The starting design is an antibody Fv modelled against a bacterial ketosteroid isomerase. Its CDR-H3 reaches into a pocket rich in aromatic residues, while the other heavy-chain loops and CDR-L1 rest on the surrounding surface.

Target: MLDKLAFLRRVYERFNARDIDGVLASVHADVQWANGQDGGYVHGHDGLRRYWTKQWAMIDPHVEPMDFSVTSGGEIVVAIRQTVRDPSGKLLVDKKVGHVFQLEDGLIKRFDIRTTL

Starting design: VH: QVQLLESGGKLVKPGGSLRLSCAASGFTLGIYSSIWIRQAPGKGLEWISYITAFEDEPIYADSLMGRFTISRDNAKNSLYLQMNSLRTEDTAVYYCARRNSPVGFFALSDHNFDHWGQGTLVTVSS VL: DIVMTQSPLSLPVTPGEPASISCRSSQSLLNRFGDNYLEWYLQKPGQSPQLLIYLASNRASGVPDRFSGSGSGTDFTLKISRVEAEDAGVYYCMQNFSKRSTFGGGTKVEIK

Folding the sequences together gives this model.
Amino acid sequence: MLDKLAFLRRVYERFNARDIDGVLASVHADVQWANGQDGGYVHGHDGLRRYWTKQWAMIDPHVEPMDFSVTSGGEIVVAIRQTVRDPSGKLLVDKKVGHVFQLEDGLIKRFDIRTTL
Amino acid sequence: QVQLLESGGKLVKPGGSLRLSCAASGFTLGIYSSIWIRQAPGKGLEWISYITAFEDEPIYADSLMGRFTISRDNAKNSLYLQMNSLRTEDTAVYYCARRNSPVGFFALSDHNFDHWGQGTLVTVSS
Amino acid sequence: DIVMTQSPLSLPVTPGEPASISCRSSQSLLNRFGDNYLEWYLQKPGQSPQLLIYLASNRASGVPDRFSGSGSGTDFTLKISRVEAEDAGVYYCMQNFSKRSTFGGGTKVEIK
Repeated sequence: MLDKLAFLRRVYERFNARDIDGVLASVHADVQWANGQDGGYVHGHDGLRRYWTKQWAMIDPHVEPMDFSVTSGGEIVVAIRQTVRDPSGKLLVDKKVGHVFQLEDGLIKRFDIRTTL
Repeated sequence: QVQLLESGGKLVKPGGSLRLSCAASGFTLGIYSSIWIRQAPGKGLEWISYITAFEDEPIYADSLMGRFTISRDNAKNSLYLQMNSLRTEDTAVYYCARRNSPVGFFALSDHNFDHWGQGTLVTVSS
Repeated sequence: DIVMTQSPLSLPVTPGEPASISCRSSQSLLNRFGDNYLEWYLQKPGQSPQLLIYLASNRASGVPDRFSGSGSGTDFTLKISRVEAEDAGVYYCMQNFSKRSTFGGGTKVEIK
């Protein structure tokens, strides 16, 4: 349990540092990752690299984990404060959201976003 | 201040073409998803087309049968609707709208449309 | 596409009385996390639509607390506890469960 929480904290830290290779090392090759931009899912490492590269060219997101819980089905729910700035530093979004992770073999296999916390 | 302003609506004969514009100010249009919605006189709201953020993927109502094209010009911060083969039933006020927040990697989007333009009237009459 | 059905089509109301508007979707708008992707909009005479309720029950910023949304899955309700003259207009439900967002047919609220 504590190992999974520390693992996910490191994933958020690497994302905020723009360490895309470090994030992908924590992600299963067959990952399904919720597309917060356009709905649906992004698939695999190449898909995620393209998705994040486009995103960081236009906005500056930052994700701060606040609390962790586990569902009865074994998914990890993370309460997140998300801020998004434009390239000039103007604040565009400051919202709380839920992230839902399914791990397989110690790697992120599925990521979902939920709006009800 | 966030604003959307539609323009280009006018009287057009059936079979004609018309391009509507939606100028955005106070925000960067290209990082939001946008929609065109129309309202025939005395009728309800009808979505007609949607364009995704970043990927610029257009989606259309089936009833349009490929006659309309949505596009976005990020350099001009503007959304467009090219309307071809116009019919009398296309007579409506056309609104543009955007989502309430930009989409991002871990973005939460409520997917609601909290900013709308004032509308532009298209009249198709023989 | 997801079909949205509203009732009634017209609702005359005496000022100060309650109003209730129903919306039904052709498929569930509830995701596996309990989010209902249903919104309510008001279009006042001569104006563009304005957001009232999102995620079925959350009031948008600046919306008076006399407006409330409820329901889940396929059946949703907008209530106005005490109708005021400024509430006149056409109310629309809309689903955002899919990218192909669709509206209900509208409910015209008239002040008698």

The structures and changes in binding described here are predictions, not measurements. Binder residues carry H: or L: for the heavy or light chain, and target residues have no prefix. Numbering runs sequentially along each chain.

In the pocket, H:Phe105 lies against Phe15, Trp33 and Trp52, and H:Phe106 against Trp33, His99 and Phe111. Outside it, H:Ile31 covers Met58 and Ile59, CDR-H2 meets Asp38, and H:Asp110 pairs with Lys95. L:Arg32 forms salt bridges with Glu75 and Asp112, while L:Phe33 rests on Val100, Asp112 and Arg114. Each variant is built on the best design so far, which I call the template.

With H:Thr52→Val, H:Phe106→Tyr and L:Arg32→Ala, the binder is predicted to underperform the template. Valine still touches Asp38, but alanine gives up the salt bridges, and tyrosine trades Trp33 for Val63. Hydrogen bonds from H:Ala53 and L:Lys99 to Asp38 also disappear. Lost charge pairing and a hydroxyl in a greasy pocket are both plausible costs.

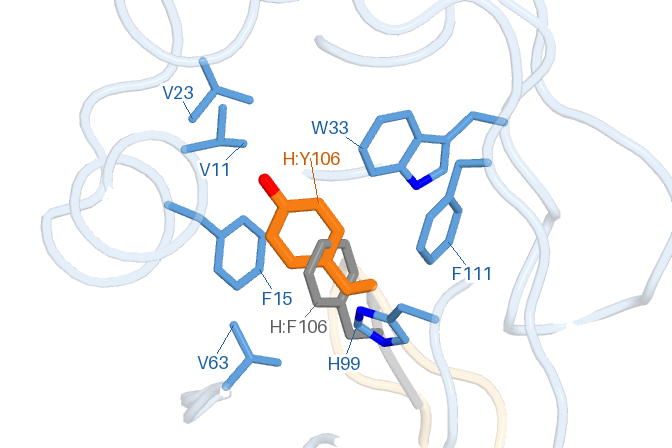
H:Phe106→Tyr near Trp33, Val63, His99 and Phe111, with the old side chain gray, the new one orange and target residues blue. Dashes in these pictures mark polar contacts in a single prediction; the text goes by what most predictions agree on, which may be fewer bonds.

H:Asn100→Asp, H:Val103→Ile and L:Phe33→Tyr leave predicted binding about the same, so the template stays. The aspartate has no steady partner, while isoleucine adds contact with Gly36 and a backbone hydrogen bond to Gln37. Tyrosine preserves the ring's packing and hydrogen-bonds to Asp112, but L:Arg32 loses its salt bridge there, so gains and losses may cancel.

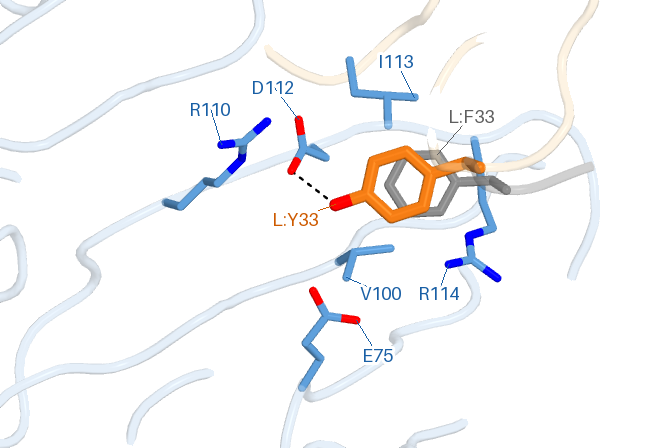
L:Phe33→Tyr beside Val100, Asp112 and Arg114.

In the variant with H:Gly104→Ser and L:Arg32→Trp, the modelled hold on the target is weaker. Serine finds a hydrogen bond to Gln82 where glycine made only glancing contacts. Tryptophan lies against Gln102, Arg110 and Asp112 and hydrogen-bonds to the last, but a neutral ring may be a poor substitute for arginine's salt bridges.

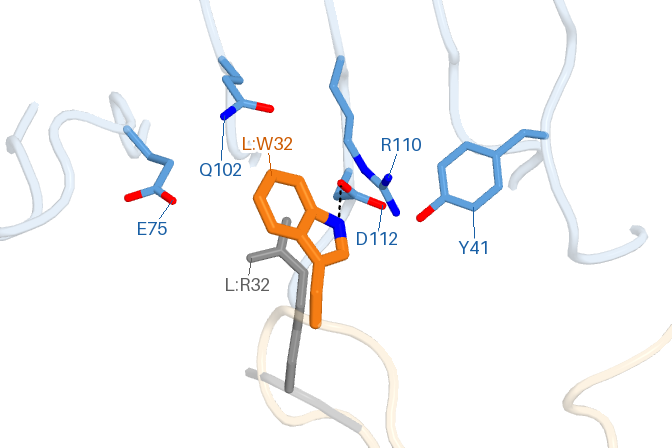
L:Arg32→Trp among Glu75, Gln102, Arg110 and Asp112.

Next come H:Ile31→Lys and L:Asp35→Trp, and predicted binding declines sharply. The model cannot place this binder reliably, so there are no new contacts to interpret. The old ones suggest two risks: putting a charge against Met58 and Ile59, and losing the aspartate's hydrogen bonds to Thr115 and Thr116.

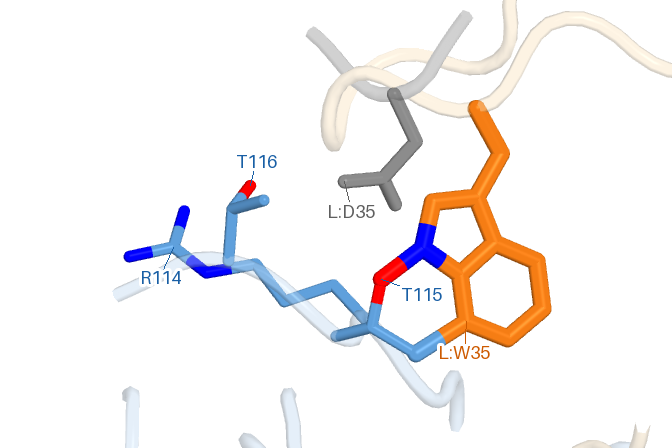
L:Asp35→Trp with Arg114, Thr115 and Thr116.

The computed outcome of H:Glu57→Thr is an improvement, and this variant becomes the template. Neither side chain at this CDR-H2 position makes steady contact with the target. The mutation stands alone and earns the credit, but the contacts do not explain why it helps.

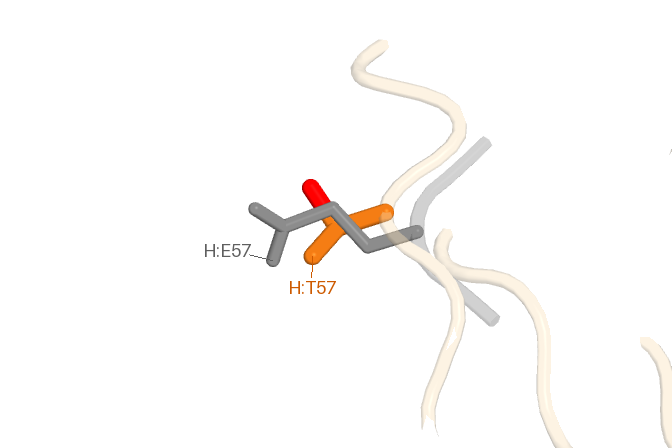
H:Glu57→Thr, with no target residue close enough to draw.

According to the prediction, H:Phe106→Met, H:Ala107→Gly and H:Leu108→Arg make the binder no better or worse, and the template is retained. Methionine keeps Val63, His99 and Phe111 but exchanges Phe15 and Trp33 for Gln82 and Val97. Glycine loses alanine's packing and backbone hydrogen bond. Arginine leaves leucine's partners, Ile113 and Arg114, and lies against Lys95, where like charges may offset new hydrogen bonds elsewhere in the loop.

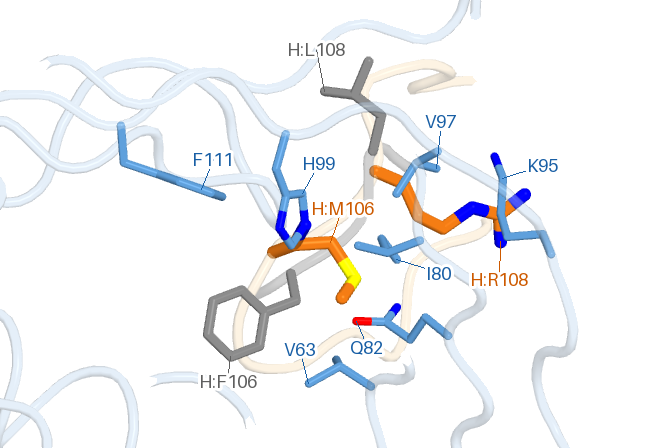
H:Phe106→Met and H:Leu108→Arg with Val63, Lys95, His99 and Phe111.

Given H:Glu55→Trp, H:Ala107→Leu and L:Phe33→Trp, the binder is expected to fall short of the template. H:Trp55 settles on Tyr51 and Lys54, which glutamate only grazed, and L:Trp33 extends to Glu75. However, leucine loses alanine's contact with Val97 and backbone bond to Gln82, and L:Arg32 parts from Asp112. The added bulk may disturb more than it contributes.

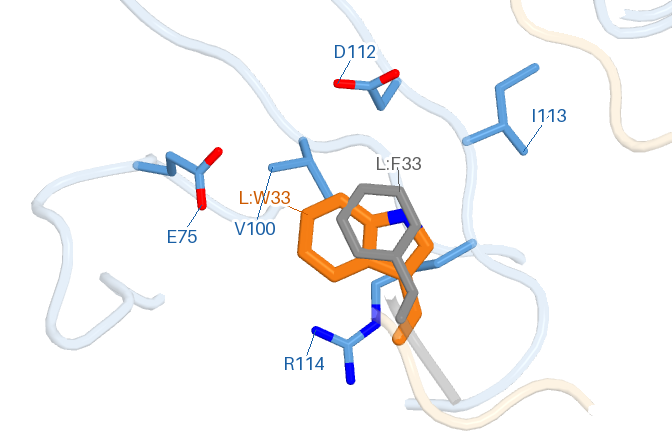
L:Phe33→Trp beside Glu75, Val100, Asp112 and Arg114.

H:Val103→Ala, H:Phe105→Pro and H:Leu108→Arg render the binder more potent in the prediction, and all three are carried forward. Alanine keeps contact with Gln37 and the backbone bond to Gln82. Proline retains Phe15 and Trp52, swapping Trp33 and Tyr51 for packing against Gln55 and Pro61. Arginine keeps the backbone bond to Lys95, this time without the close approach of like charges. Proline may steady the loop tip, though its effect is not isolated.

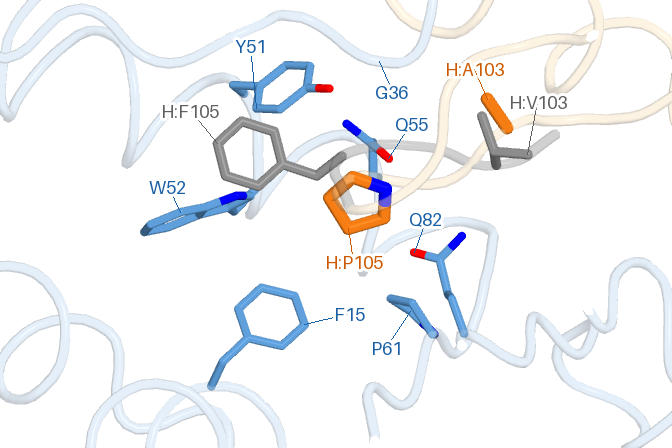
H:Phe105→Pro and H:Val103→Ala near Phe15, Trp52, Gln55, Pro61 and Gln82.

In the variant carrying H:Arg99→Ser, H:Ala107→Gly and H:Arg108→Pro, the predicted hold is weaker. Serine loses arginine's hydrogen bond to the Gln37 backbone. Proline, which has no backbone NH, touches Ile113 but drops the bond to Lys95. Glycine gains a backbone bond to Gln82 as H:Ala103 loses its own, so the loop seems less well anchored overall.

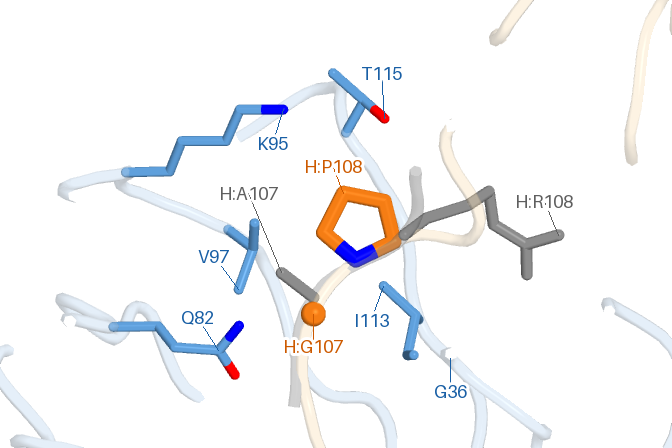
H:Arg108→Pro and H:Ala107→Gly with Gln82, Lys95, Val97 and Ile113.

Another variant pairs H:Ile31→Thr with L:Phe33→Ile, and computed binding declines. Threonine still meets Met58 and Ile59 but is more polar than the residue it replaces. L:Ile33 keeps Asp112 and Arg114 without reaching Val100. Either mutation could weaken hydrophobic packing.

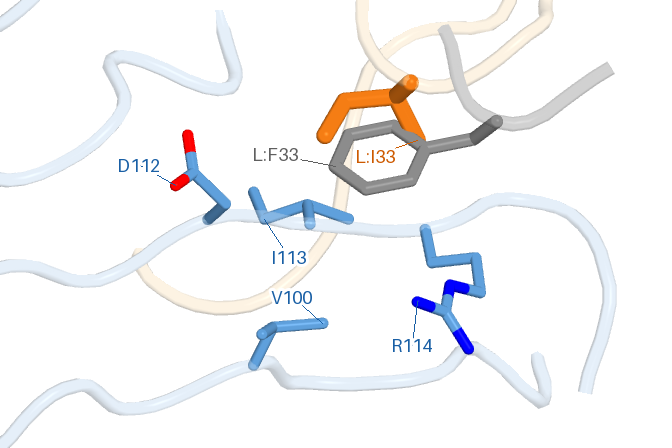
L:Phe33→Ile beside Val100, Asp112 and Arg114.

The predicted outcome of H:Gly26→Leu, H:Ile31→Pro and L:Arg32→Lys is a large loss. Leucine finds no partner where glycine brushed Lys90, and proline keeps Met58 and Ile59, though both could distort CDR-H1. Lysine loses the Asp112 salt bridge while remaining near Arg110, suggesting that positive charge alone is not enough here. CDR-H3 also loses hydrogen bonds to Gln37 and Gln82.

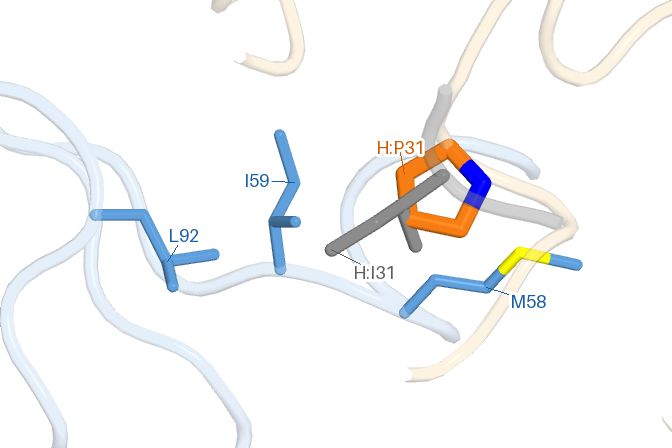
H:Ile31→Pro with Met58, Ile59 and Leu92.

According to the prediction, H:Phe106→Met and H:Ala107→Gly make the binder better at holding the target, giving a new template. Methionine gives up Tyr12 but retains Phe15, Trp33, Val63, His99 and Phe111, along with backbone bonds to Gln82 and His99. Glycine only brushes Val97, where alanine packed, and H:Arg108 gains Arg114.

The same pair brought no gain when introduced alongside H:Arg108 earlier, when methionine missed Phe15 and Trp33. The difference now is H:Ala103 and H:Pro105, which may seat the flexible side chain better.

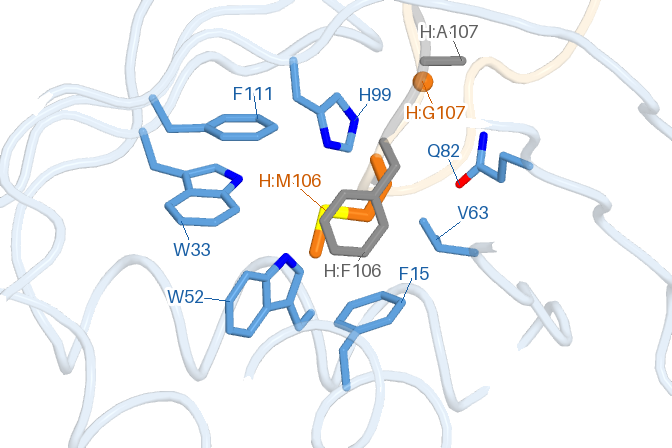
H:Phe106→Met and H:Ala107→Gly among Phe15, Trp33, Gln82, His99 and Phe111.

With H:Tyr50→Asn, H:Pro105→Asn and L:Arg32→Tyr, the modelled binder underperforms the template. H:Asn105 leaves Pro61 but adds hydrogen bonds to Trp33, Tyr51, Gln55 and Trp56. Meanwhile, H:Asn50 loses tyrosine's packing and hydrogen bond with Asp38, and L:Tyr32 merely grazes Glu75 in place of the salt bridges. The new bonds apparently cannot repay those losses.

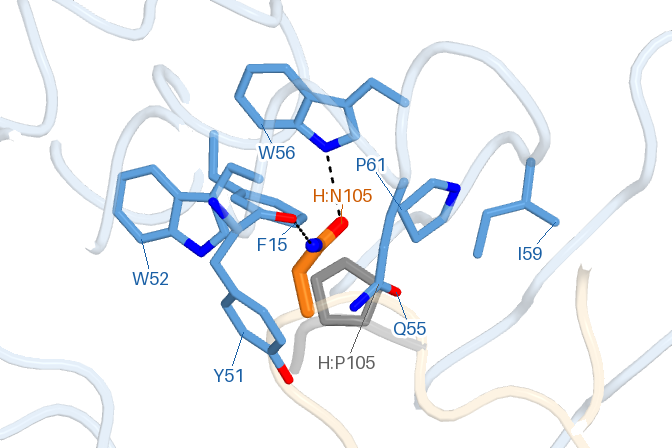
H:Pro105→Asn near Phe15, Tyr51, Trp52, Gln55 and Trp56.

L:Tyr54→Lys leaves the binder neither more nor less potent in the prediction and is not kept. Neither residue at this framework position steadily touches the target, which fits the neutral result despite small contact shifts in CDR-H3.

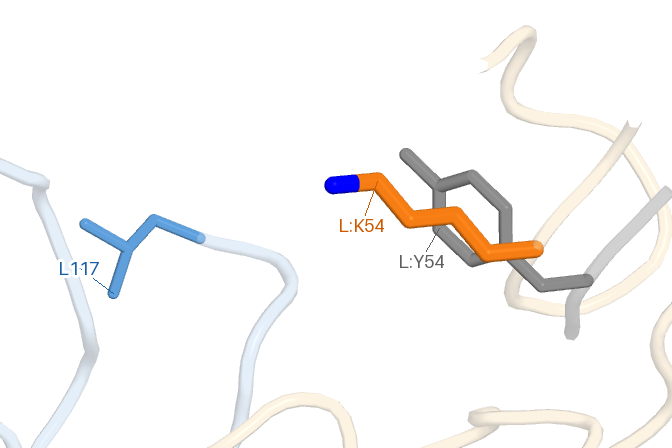
L:Tyr54→Lys with Leu117.

In the H:Thr52→Ser variant, the computed hold is essentially unchanged, and the template stays. Without the methyl group, this position only skims Asp38, and H:Ala53 loses its backbone bond there. New contacts with Gly36 and Thr115 elsewhere may compensate.

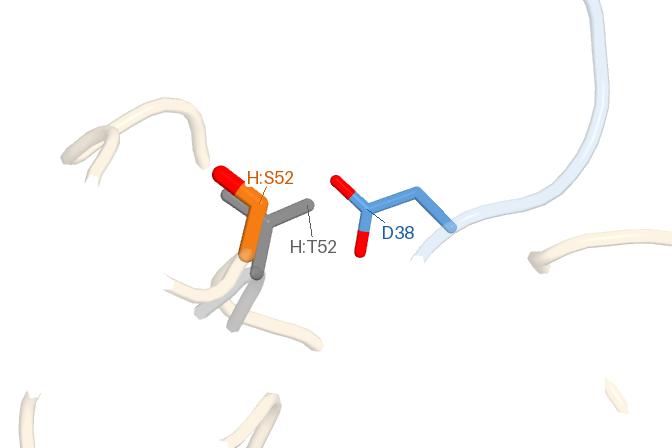
H:Thr52→Ser beside Asp38.

The best design overall carries H:Glu57→Thr, H:Val103→Ala, H:Phe105→Pro, H:Phe106→Met, H:Ala107→Gly and H:Leu108→Arg. It is predicted to bind far better than the start, with a confidently modelled interface.

Final design: VH: QVQLLESGGKLVKPGGSLRLSCAASGFTLGIYSSIWIRQAPGKGLEWISYITAFEDTPIYADSLMGRFTISRDNAKNSLYLQMNSLRTEDTAVYYCARRNSPAGPMGRSDHNFDHWGQGTLVTVSS VL: DIVMTQSPLSLPVTPGEPASISCRSSQSLLNRFGDNYLEWYLQKPGQSPQLLIYLASNRASGVPDRFSGSGSGTDFTLKISRVEAEDAGVYYCMQNFSKRSTFGGGTKVEIK

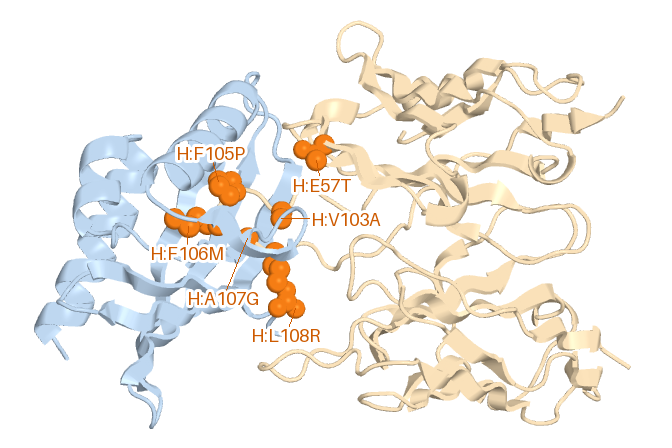
The final complex, with the target pale blue, the binder pale orange and side chains that differ from the start as orange spheres.

For this target, the predictions favor a compact CDR-H3 tip, with nonpolar H:Pro105 and H:Met106 in the pocket, small residues at H:103 and H:107, and backbone hydrogen bonds to Gln37, Gln82 and His99. Treat these and H:Arg108 as a set, since their benefit appears in combination. Threonine is also preferred to glutamate at H:57, without a direct contact to explain it.

Around the pocket, they favor keeping hydrophobic H:Ile31 on Met58 and Ile59, H:Tyr50 bonded to Asp38, acidic H:Asp110 at Lys95, and L:Arg32 at Glu75 and Asp112. Phenylalanine suits L:33, with tyrosine apparently tolerated. Every variant replacing H:Ile31 or L:Arg32 fares worse, although neither is changed alone. Avoid trading these contacts for bulk or extra hydrogen bonds, because added contacts do not reliably improve predicted binding.